# Side-chain substitutions in a minibinder against a DUF4625 protein

The starting design is a helical minibinder of 63 residues, set against a DUF4625 domain-containing protein from Bacteroidota.

Target, possibly one domain of the protein: MKKNIYLMALAFVTGALFTACSNDDDNEIILEEPVIENVEIGTSNNEIGVIGRDFHFEMDVVAGERIADVRISIEQRSGETYSHEWSHETIWDEYQGVKNTNVHKHLTIPEDAAEGEYDFVIIVNDQNGTTLEEVRHITLILPENLPVDPQIRIFNVYKNGKQGDVPFYDYYDNDDFGNETFSKNDTLLSQVNIKNVKGDGKMYLLLIHKATGHYPETVDDIDFSKAIVYDVYEHQGHEEGFTFTNFPYSTELGGYERKGPEFVIGADSDSNVPQPNPIDGEKVWKNGDYYFGVVYRNSTYDLNFHYYIEFKIEGFD

Starting design: MEEILKEVEEALKNEDKEKLAEIFKSVKDDKEASAEIFDYMSANVSDKEFNLFDRIKPKLLLR

Modelled complex:
């Protein structure tokens, strides 16, 4: 935006106003406006907010001078139909005075929201008096109306064991979980069943040392230099709802079509595809607290799921 | 078959692993019965009950 001519520029105590008018010193003061990049409205920028659930918002901001505040609003569109009038606004003052920042926020979509197609309005106010306003989109939908709704049906972890043994972690019986550890040379085996899916989807089961600061919430966010891949599996072309698992059992065959690997703590390479990655550099085995969990993306419906537990690994240097 | 399914369902509700083992031992050589029990349990019990069934299934159904 080029032209800001204000009468207040005349406020330079003005009797000098008429002198300034005389000539070629009419350079306009153009205040730099904020800019935003890498906007994610919903995980993977899917532009979906699930009513009553966690919602991911992220962007990079460069202020014109310094940020005054950052705001978002969710506004009903003319020409759309909703069950009731509803809107939302959030204001973040915490970025005041910052030149460059990553805004990364999680908030619950209020349970009283009406379903429908909304404007997602992003506003960045600058201390120099300029404002960036960008209008994007969000779909708000009730959980019961989702085309898929990935949820844990089974999540078990075994230390030096297998299915049928007492698990190291059981999603349904974990009151005592929290002080148990893996050691170098222990084996890890894990089964995940994700219910309420169809179409195409992919899961990764990951080990991530907490000191990396890496916590991917969707498949597209995985940094394989920081994440050790325990298992990778995908489903394709499912027309009906089903439970997706890295341990698919066939009653026709009387056995598993596939099993997740028995993974050695301290291995040289992970289980990534098409090629295993070396476990070195930033993800080299270290003592400390690890995340272990599943990250799932449904590419047909652009919905994501993640779930992590934490446990300590020991026995290294 | 209806009696077996009722017994499995009741054993799952009670978390009675020994009863489950007895039932599956009685049908381990009957592929159709074993498949029917698995399919019924997959669709007709709570997720927690299915987790128990699925976790111990390898010991009950494998030969």
């Amino acid at each position: 935006m080029k032209k800001n001519i204000y009468l207040m520029a005349l406020a330079f105590v003005t009797g000098a106003l008429f002198t300034a008018c005389s000539n070629d010193d009419d350079n306009e003061i153009i205040l730099e406006e904020p800019v935003i990049e890498n906007v994610e409205i919903g995980t993977s920028n899917n532009e979906i907010g699930v009513i009553g659930r966690d919602f991911h918002f992220e962007m990079d901001v460069v202020a014109g001078e310094r940020i005054a505040d950052v705001r978002i609003s969710i506004e009903q569109r003319s020409g759309e139909t909703y069950s009731h009038e509803w809107s939302h606004e959030t204001i973040w003052d915490e970025y005041q005075g910052v030149k460059n920042t990553n805004v990364h926020k999680h908030l619950t979509i209020p349970e009283d929201a009406a379903e429908g197609e909304y404007d997602f309005v992003i506003i960045v106010n600058d201390q120099n008096g300029t404002t960036l306003e960008e209008v994007r989109h969000i779909t708000l939908i009730l959980p019961e109306n989702l085309p898929v709704d990935p949820q844990i049906r089974i999540f078990n972890v075994y230390k030096n064991g297998k299915q049928g043994d007492v698990p190291f972690y059981d999603y349904y019986d974990n009151d005592d979980f929290g002080n148990e550890t893996f050691s170098k040379n222990d084996t890890l085996l894990s089964q995940v069943n994700i219910k309420n899916v169809k179409g195409d989807g992919k899961m990764y089961l990951l080990l991530i040392h907490k000191a990396t600061g890496h916590y991917p919430e969707t498949v597209d966010d995985i940094d394989f230099s920081k994440a050790i891949v325990y298992d990778v599996y995908e489903h394709q072309g499912h027309e009906e709802g089903f439970t997706f698992t890295n341990f698919p059992y066939s009653t026709e065959l009387g056995g598993y079509e596939r099993k997740g690997p028995e993974f050695v703590i301290g291995a040289d390479s992970d289980s990534n595809v098409p090629q295993p990655n070396p476990i070195d550099g930033e993800k080299v085995w270290k003592n400390g607290d690890y995340y272990f969990g599943v990250v799932y993306r449904n590419s047909t419906y652009d919905l994501n799921f993640h779930y992590y537990i934490e446990f300590k690994i020991e026995g290294f240097d | 078959m209806e009696e077996i399914l009722k017994e499995v369902e009741e054993a799952l509700k009670n978390e009675d692993k020994e009863k489950l083992a007895e039932i599956f031992k009685s049908v381990k050589d009957d592929k159709e019965a074993s498949a029917e029990i698995f399919d019924y349990m997959s669709a007709n019990v709570s997720d927690k009950e299915f987790n128990l069934f699925d976790r111990i299934k390898p010991k009950l159904l494998l030969r």

All structures and binding outcomes here are computed, with no affinity measurements behind them.

Binder helix 4 lies across the target's strands and adjoining loops. Its D47 forms salt bridges with target R153 and K195, F50 rests against R153 and I154, and R55 pairs with D170. From helix 3, F38 reaches the target loop carrying Y249 and T251. Residues numbered up to 63 are the binder's, and higher numbers are the target's. Each design is compared with the reference, the best design so far.

## F38→Y, D47→E and N51→I

Applied to the starting design, these substitutions are predicted to disfavor binding strongly. The variant cannot be placed reliably, so only the old contacts offer clues. Isoleucine cannot make N51's hydrogen bonds to target N156 and D170, glutamate lengthens the salt-bridging D47, and tyrosine adds a hydroxyl near Y249. Any could contribute.

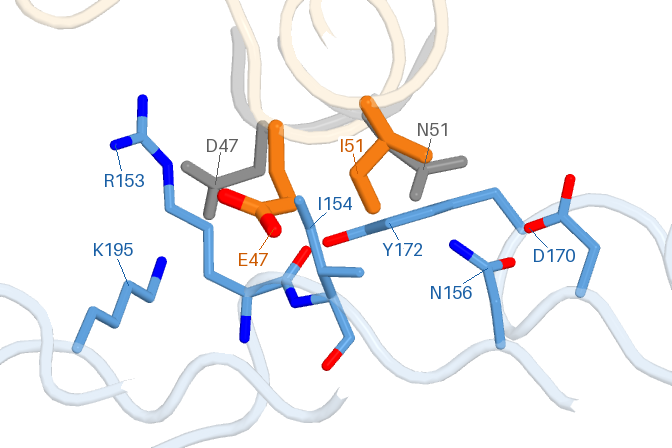
D47→E and N51→I laid onto the earlier pose near target R153, N156, D170 and K195, with old side chains gray, new ones orange and target residues blue. Each close-up shows one of several predicted models, with close polar atoms joined by dashes; the description keeps to bonds found in a majority of the models.

## D39→F and D54→N

In complex with the target, this variant is predicted to bind less favorably than the reference. F39 in helix 3 meets target Y249, while N54 in helix 4 keeps the hydrogen bond to Q191 and adds one to Y256. Binder F38 loses touch with T251, but the contacts do not clearly explain the decline.

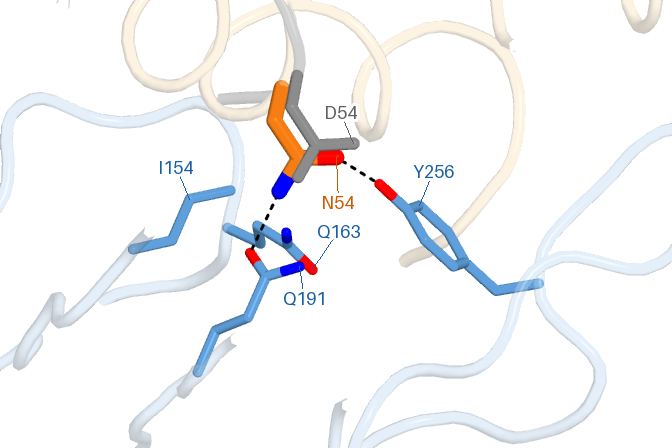
D54→N with target I154, Q163, Q191 and Y256.

## K31→G, V45→E and R55→N

The computed call on this combination is strongly unfavorable, and the binder adopts a different pose. R55 had paired with target D170 and contacted P167 and G164; the shorter, neutral asparagine holds no steady contact. Loop residue E45 also lacks a partner, and G31 only grazes G164. Losing the arginine is a plausible cause, though glycine may also loosen helix 3.

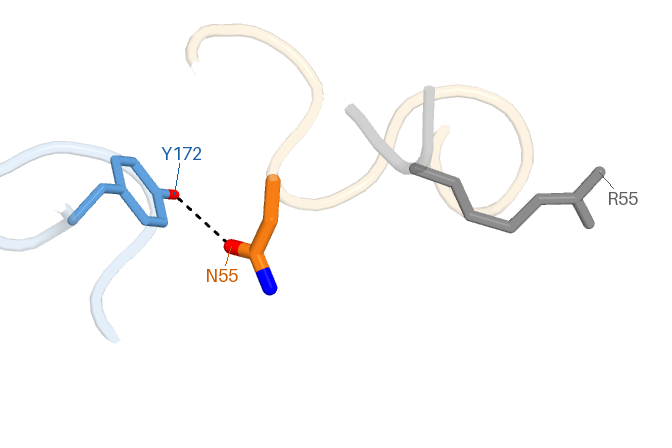
R55→N near target Y172, with the old binder laid onto the new pose.

## S42→W, F50→E and K57→I

With these substitutions, predicted binding suffers greatly, and no dependable pose emerges. Tryptophan adds bulk where the S42 backbone bonded to target R153. Glutamate puts a charge where F50 covered hydrophobic I154, and isoleucine cannot make K57's hydrogen bond to Y256. Their effects cannot be separated.

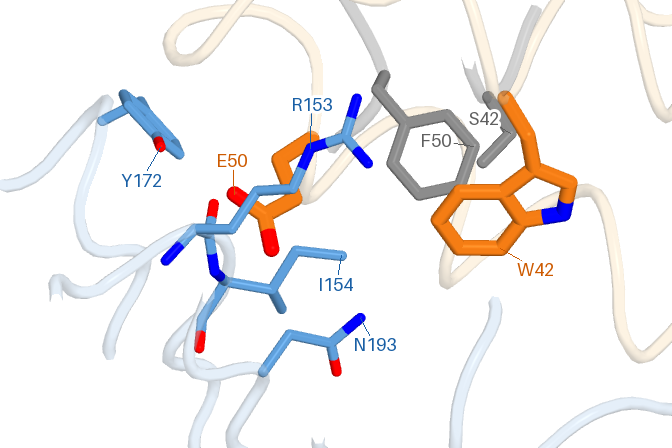
F50→E and S42→W laid onto the earlier pose near target R153, I154, Y172 and N193.

## S34→R and L62→Y

This pair is predicted to favor binding, and the design becomes the reference. Neither original residue had a steady contact. Now R34 in helix 3 hydrogen-bonds to the backbone of target E252 and L253, and loop residue Y62 leans on L253. The pose shifts: binder K31 pairs with E252 and F38 meets G254 and G255, while contacts with T251 and the R55 bond to G164 disappear. Longer side chains appear to help engage this target loop.

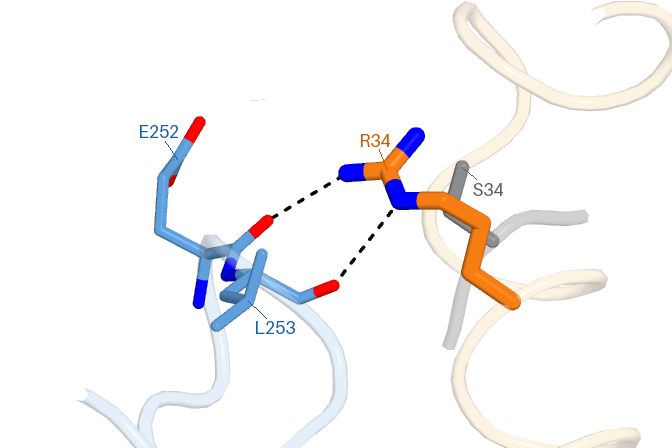
S34→R with target E252 and L253.

## F50→T, I56→E and Y62→D

This variant is expected to bind far less favorably than the reference, and its placement is uncertain. Threonine removes the ring that touched target R153, I154 and Y256, and aspartate removes the one beside L253. I56 had no steady target contact, but a charge there could disturb the binder itself.

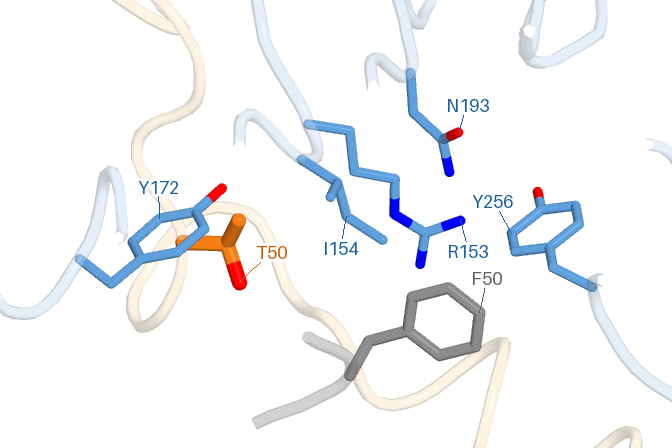
F50→T laid onto the earlier pose near target R153, I154 and Y256.

## D39→F, D54→N and K57→M

The predicted effect is favorable, and all three substitutions are carried forward. F39 meets target Y249, and neutral N54 hydrogen-bonds to Q163 and Y256 as well as Q191. M57 gives up lysine's bond to the G254 backbone and only brushes Y249, while binder K31 and R34 lose bonds to E252. D39→F and D54→N fared worse on the starting design, so the difference may lie in M57, the substitutions the reference has gained since, or both.

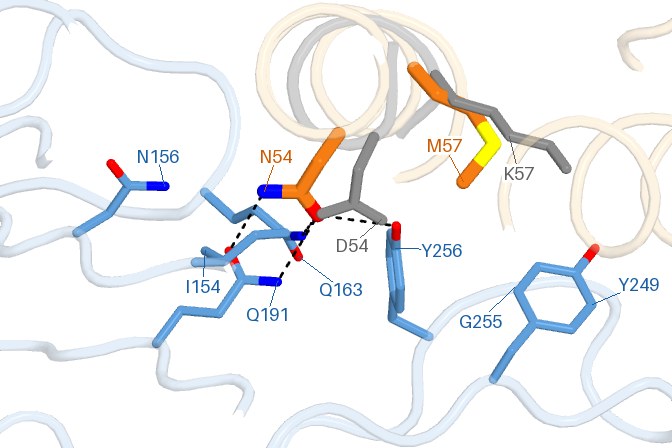
D54→N and K57→M with target I154, Q163, Q191, Y249 and Y256.

## A35→S and K59→F

Computed binding is essentially unaffected, and the reference stands. S35 in helix 3 gains a hydrogen bond to target Y249, while F59 in helix 4 contacts G164 as lysine did. Elsewhere, binder Y62 bonds to the R258 backbone and D47 fits less closely against K195. Gains and losses may cancel.

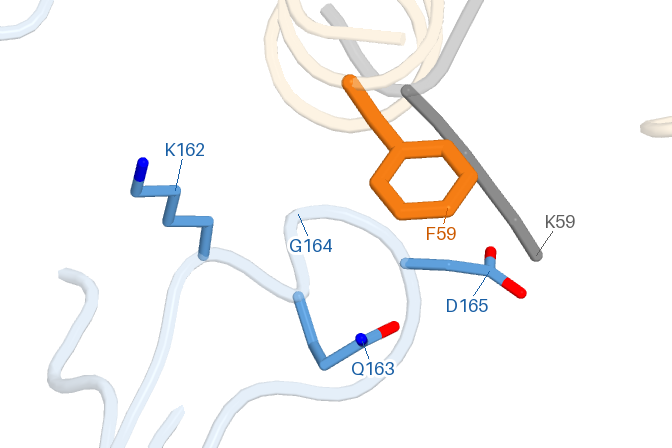
K59→F with target K162, Q163, G164 and D165.

## A35→S and K59→M

This pair is predicted to be binding-neutral and is not retained. S35 again bonds to target Y249, and M59 stays against G164. Binder K31 and R34 regain bonds to E252 without evident benefit. Lysine, phenylalanine and methionine all make the G164 contact, suggesting that position 59 is tolerant.

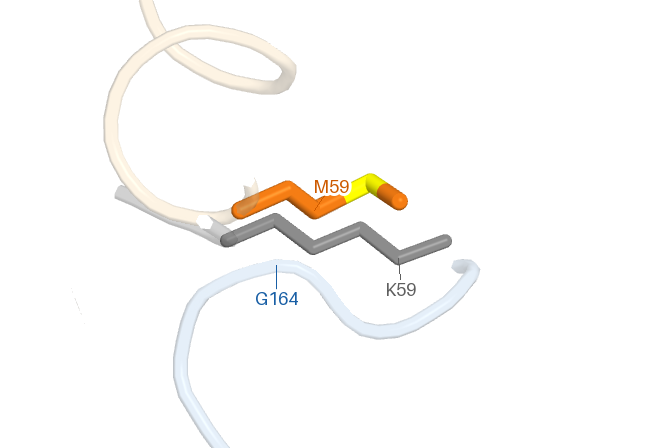
K59→M with target G164.

## K31→L and N54→Y

This variant is computed to bind less favorably than the reference. Y54 reaches widely, adding contacts with target N193, T245 and F247, but drops the hydrogen bond to Q163. L31 loses lysine's bond to the E252 backbone and only skims that loop. Binder F38 also loses Y256, and D47 loosens against K195. The large ring may gain its contacts at the expense of fit elsewhere, although L31 could equally be responsible.

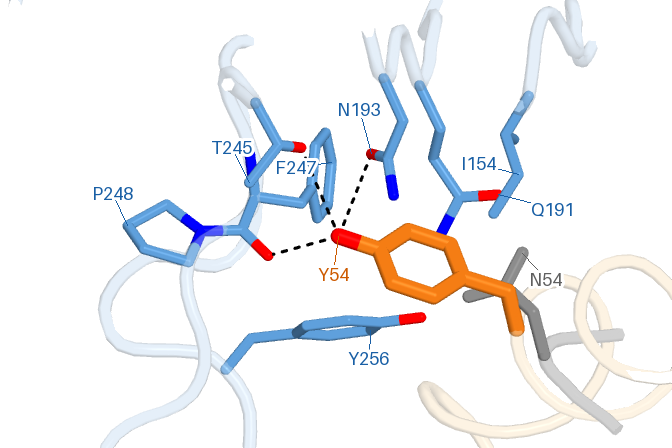
N54→Y with target I154, Q191, N193, T245, F247 and Y256.

## F38→L, S42→L and D47→A

The computed verdict is strongly unfavorable, with no trustworthy pose. Alanine cannot form D47's salt bridges to target R153 and K195, L42 lacks the hydroxyl that bonded to R153, and L38 removes the ring beside Y249 and Y256. Losing polar partners for R153 is one plausible explanation.

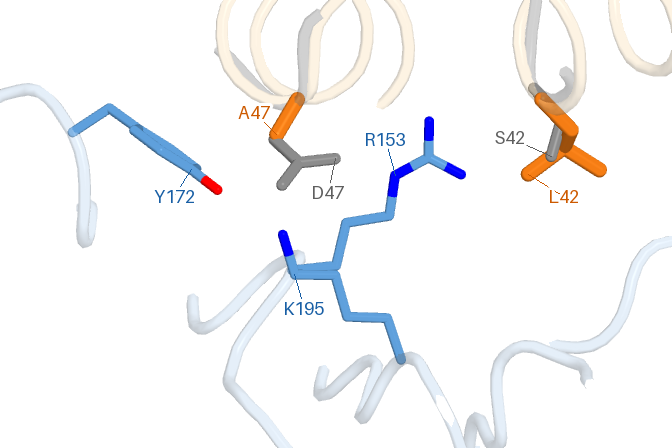
D47→A and S42→L laid onto the earlier pose near target R153, Y172 and K195.

## M41→D, D47→Q and P58→T

Here predicted binding suffers. Q47 hydrogen-bonds to target Y172 and K195 but loses the salt bridges and the R153 contact. D41 in helix 3 does not pair with R153 in its place, and T58 touches Q163 more lightly than proline did. Binder K59 gains a salt bridge to D165, apparently too little to compensate.

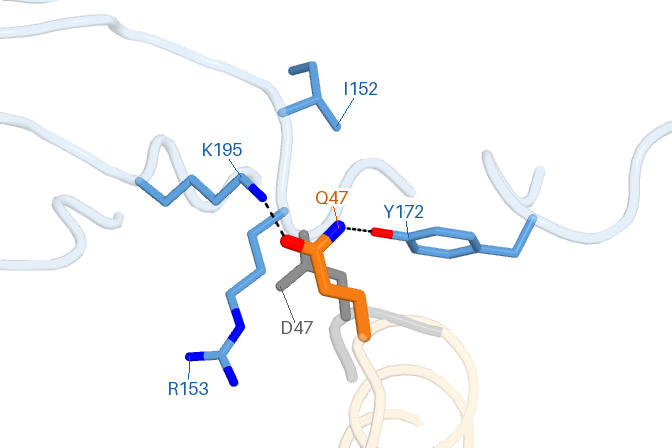
D47→Q with target I152, R153, Y172 and K195.

## V45→Q, F50→M and F53→Y

These substitutions are predicted to disfavor binding strongly. M50 keeps target R153 but loses I154, Q45 remains peripheral, and Y53 in helix 4 finds no steady contact. Binder F38 loses Y256, and S42 loses a hydrogen bond to R153. A flexible methionine may fill this site less well than a ring, though the substitution is not isolated.

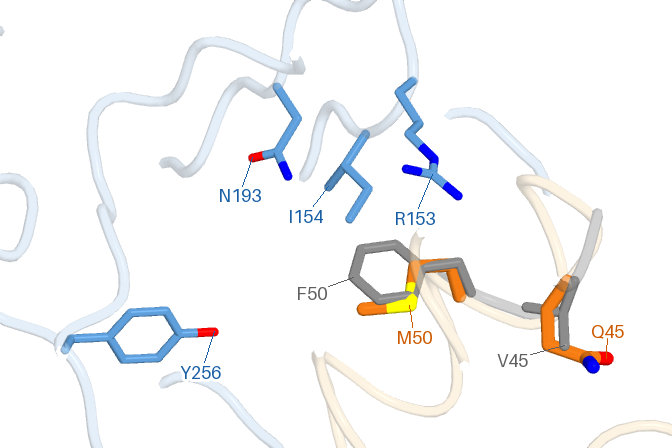
F50→M and V45→Q with target R153, I154, N193 and Y256.

## A21→V, A35→S and P58→L

This variant is predicted to bind more favorably and becomes the reference. P58 touched only target Q163, whereas L58 also reaches the aromatic Y158, F247 and Y256, and leucine generally suits a helix better. S35 bonds to Y249, binder K59 pairs with D165, and V21 in helix 2 stays off the interface. Since A35→S appeared in two neutral designs, L58 is the likeliest contributor, though it was never tested alone.

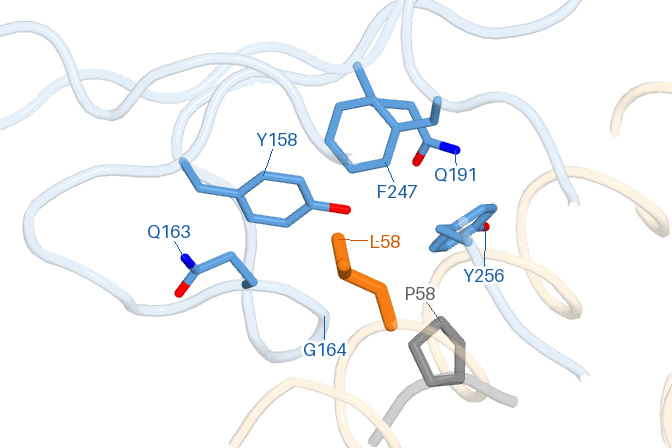
P58→L with target Y158, Q163, F247 and Y256.

## What the predictions favor

The best design overall carries A21→V, S34→R, A35→S, D39→F, D54→N, K57→M, P58→L and L62→Y. It is predicted to bind far better than the start, with a confidently modelled interface.

Final design: MEEILKEVEEALKNEDKEKLVEIFKSVKDDKEARSEIFFYMSANVSDKEFNLFNRIMLKLLYR

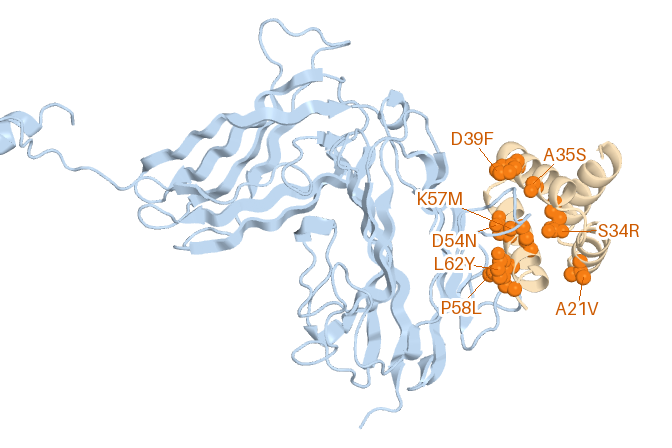
The whole final complex, with the target pale blue, the binder pale orange and side chains that differ from the start as orange spheres.

On the target's polar side, the predictions favor aspartate at binder position 47 for R153 and K195, a small serine at 42 for R153, asparagine at 51 for N156 and D170, and arginine at 55 for D170. Beside I154, they favor phenylalanine at 50 and a compact asparagine at 54.

The target's aromatic patch of Y158, F247, Y249 and Y256 appears to want hydrophobic partners: F38, F39, M57 and L58. A long hydrogen-bond donor such as R34 suits the loop backbone at L253 and G254, while position 59 seems permissive.

The predictions argue against replacing D47 or F50, since every design that does so fares worse, although always alongside other substitutions. They also caution against removing the polar groups at 42, 51 and 55, or adding bulk at 54 merely to gain contacts.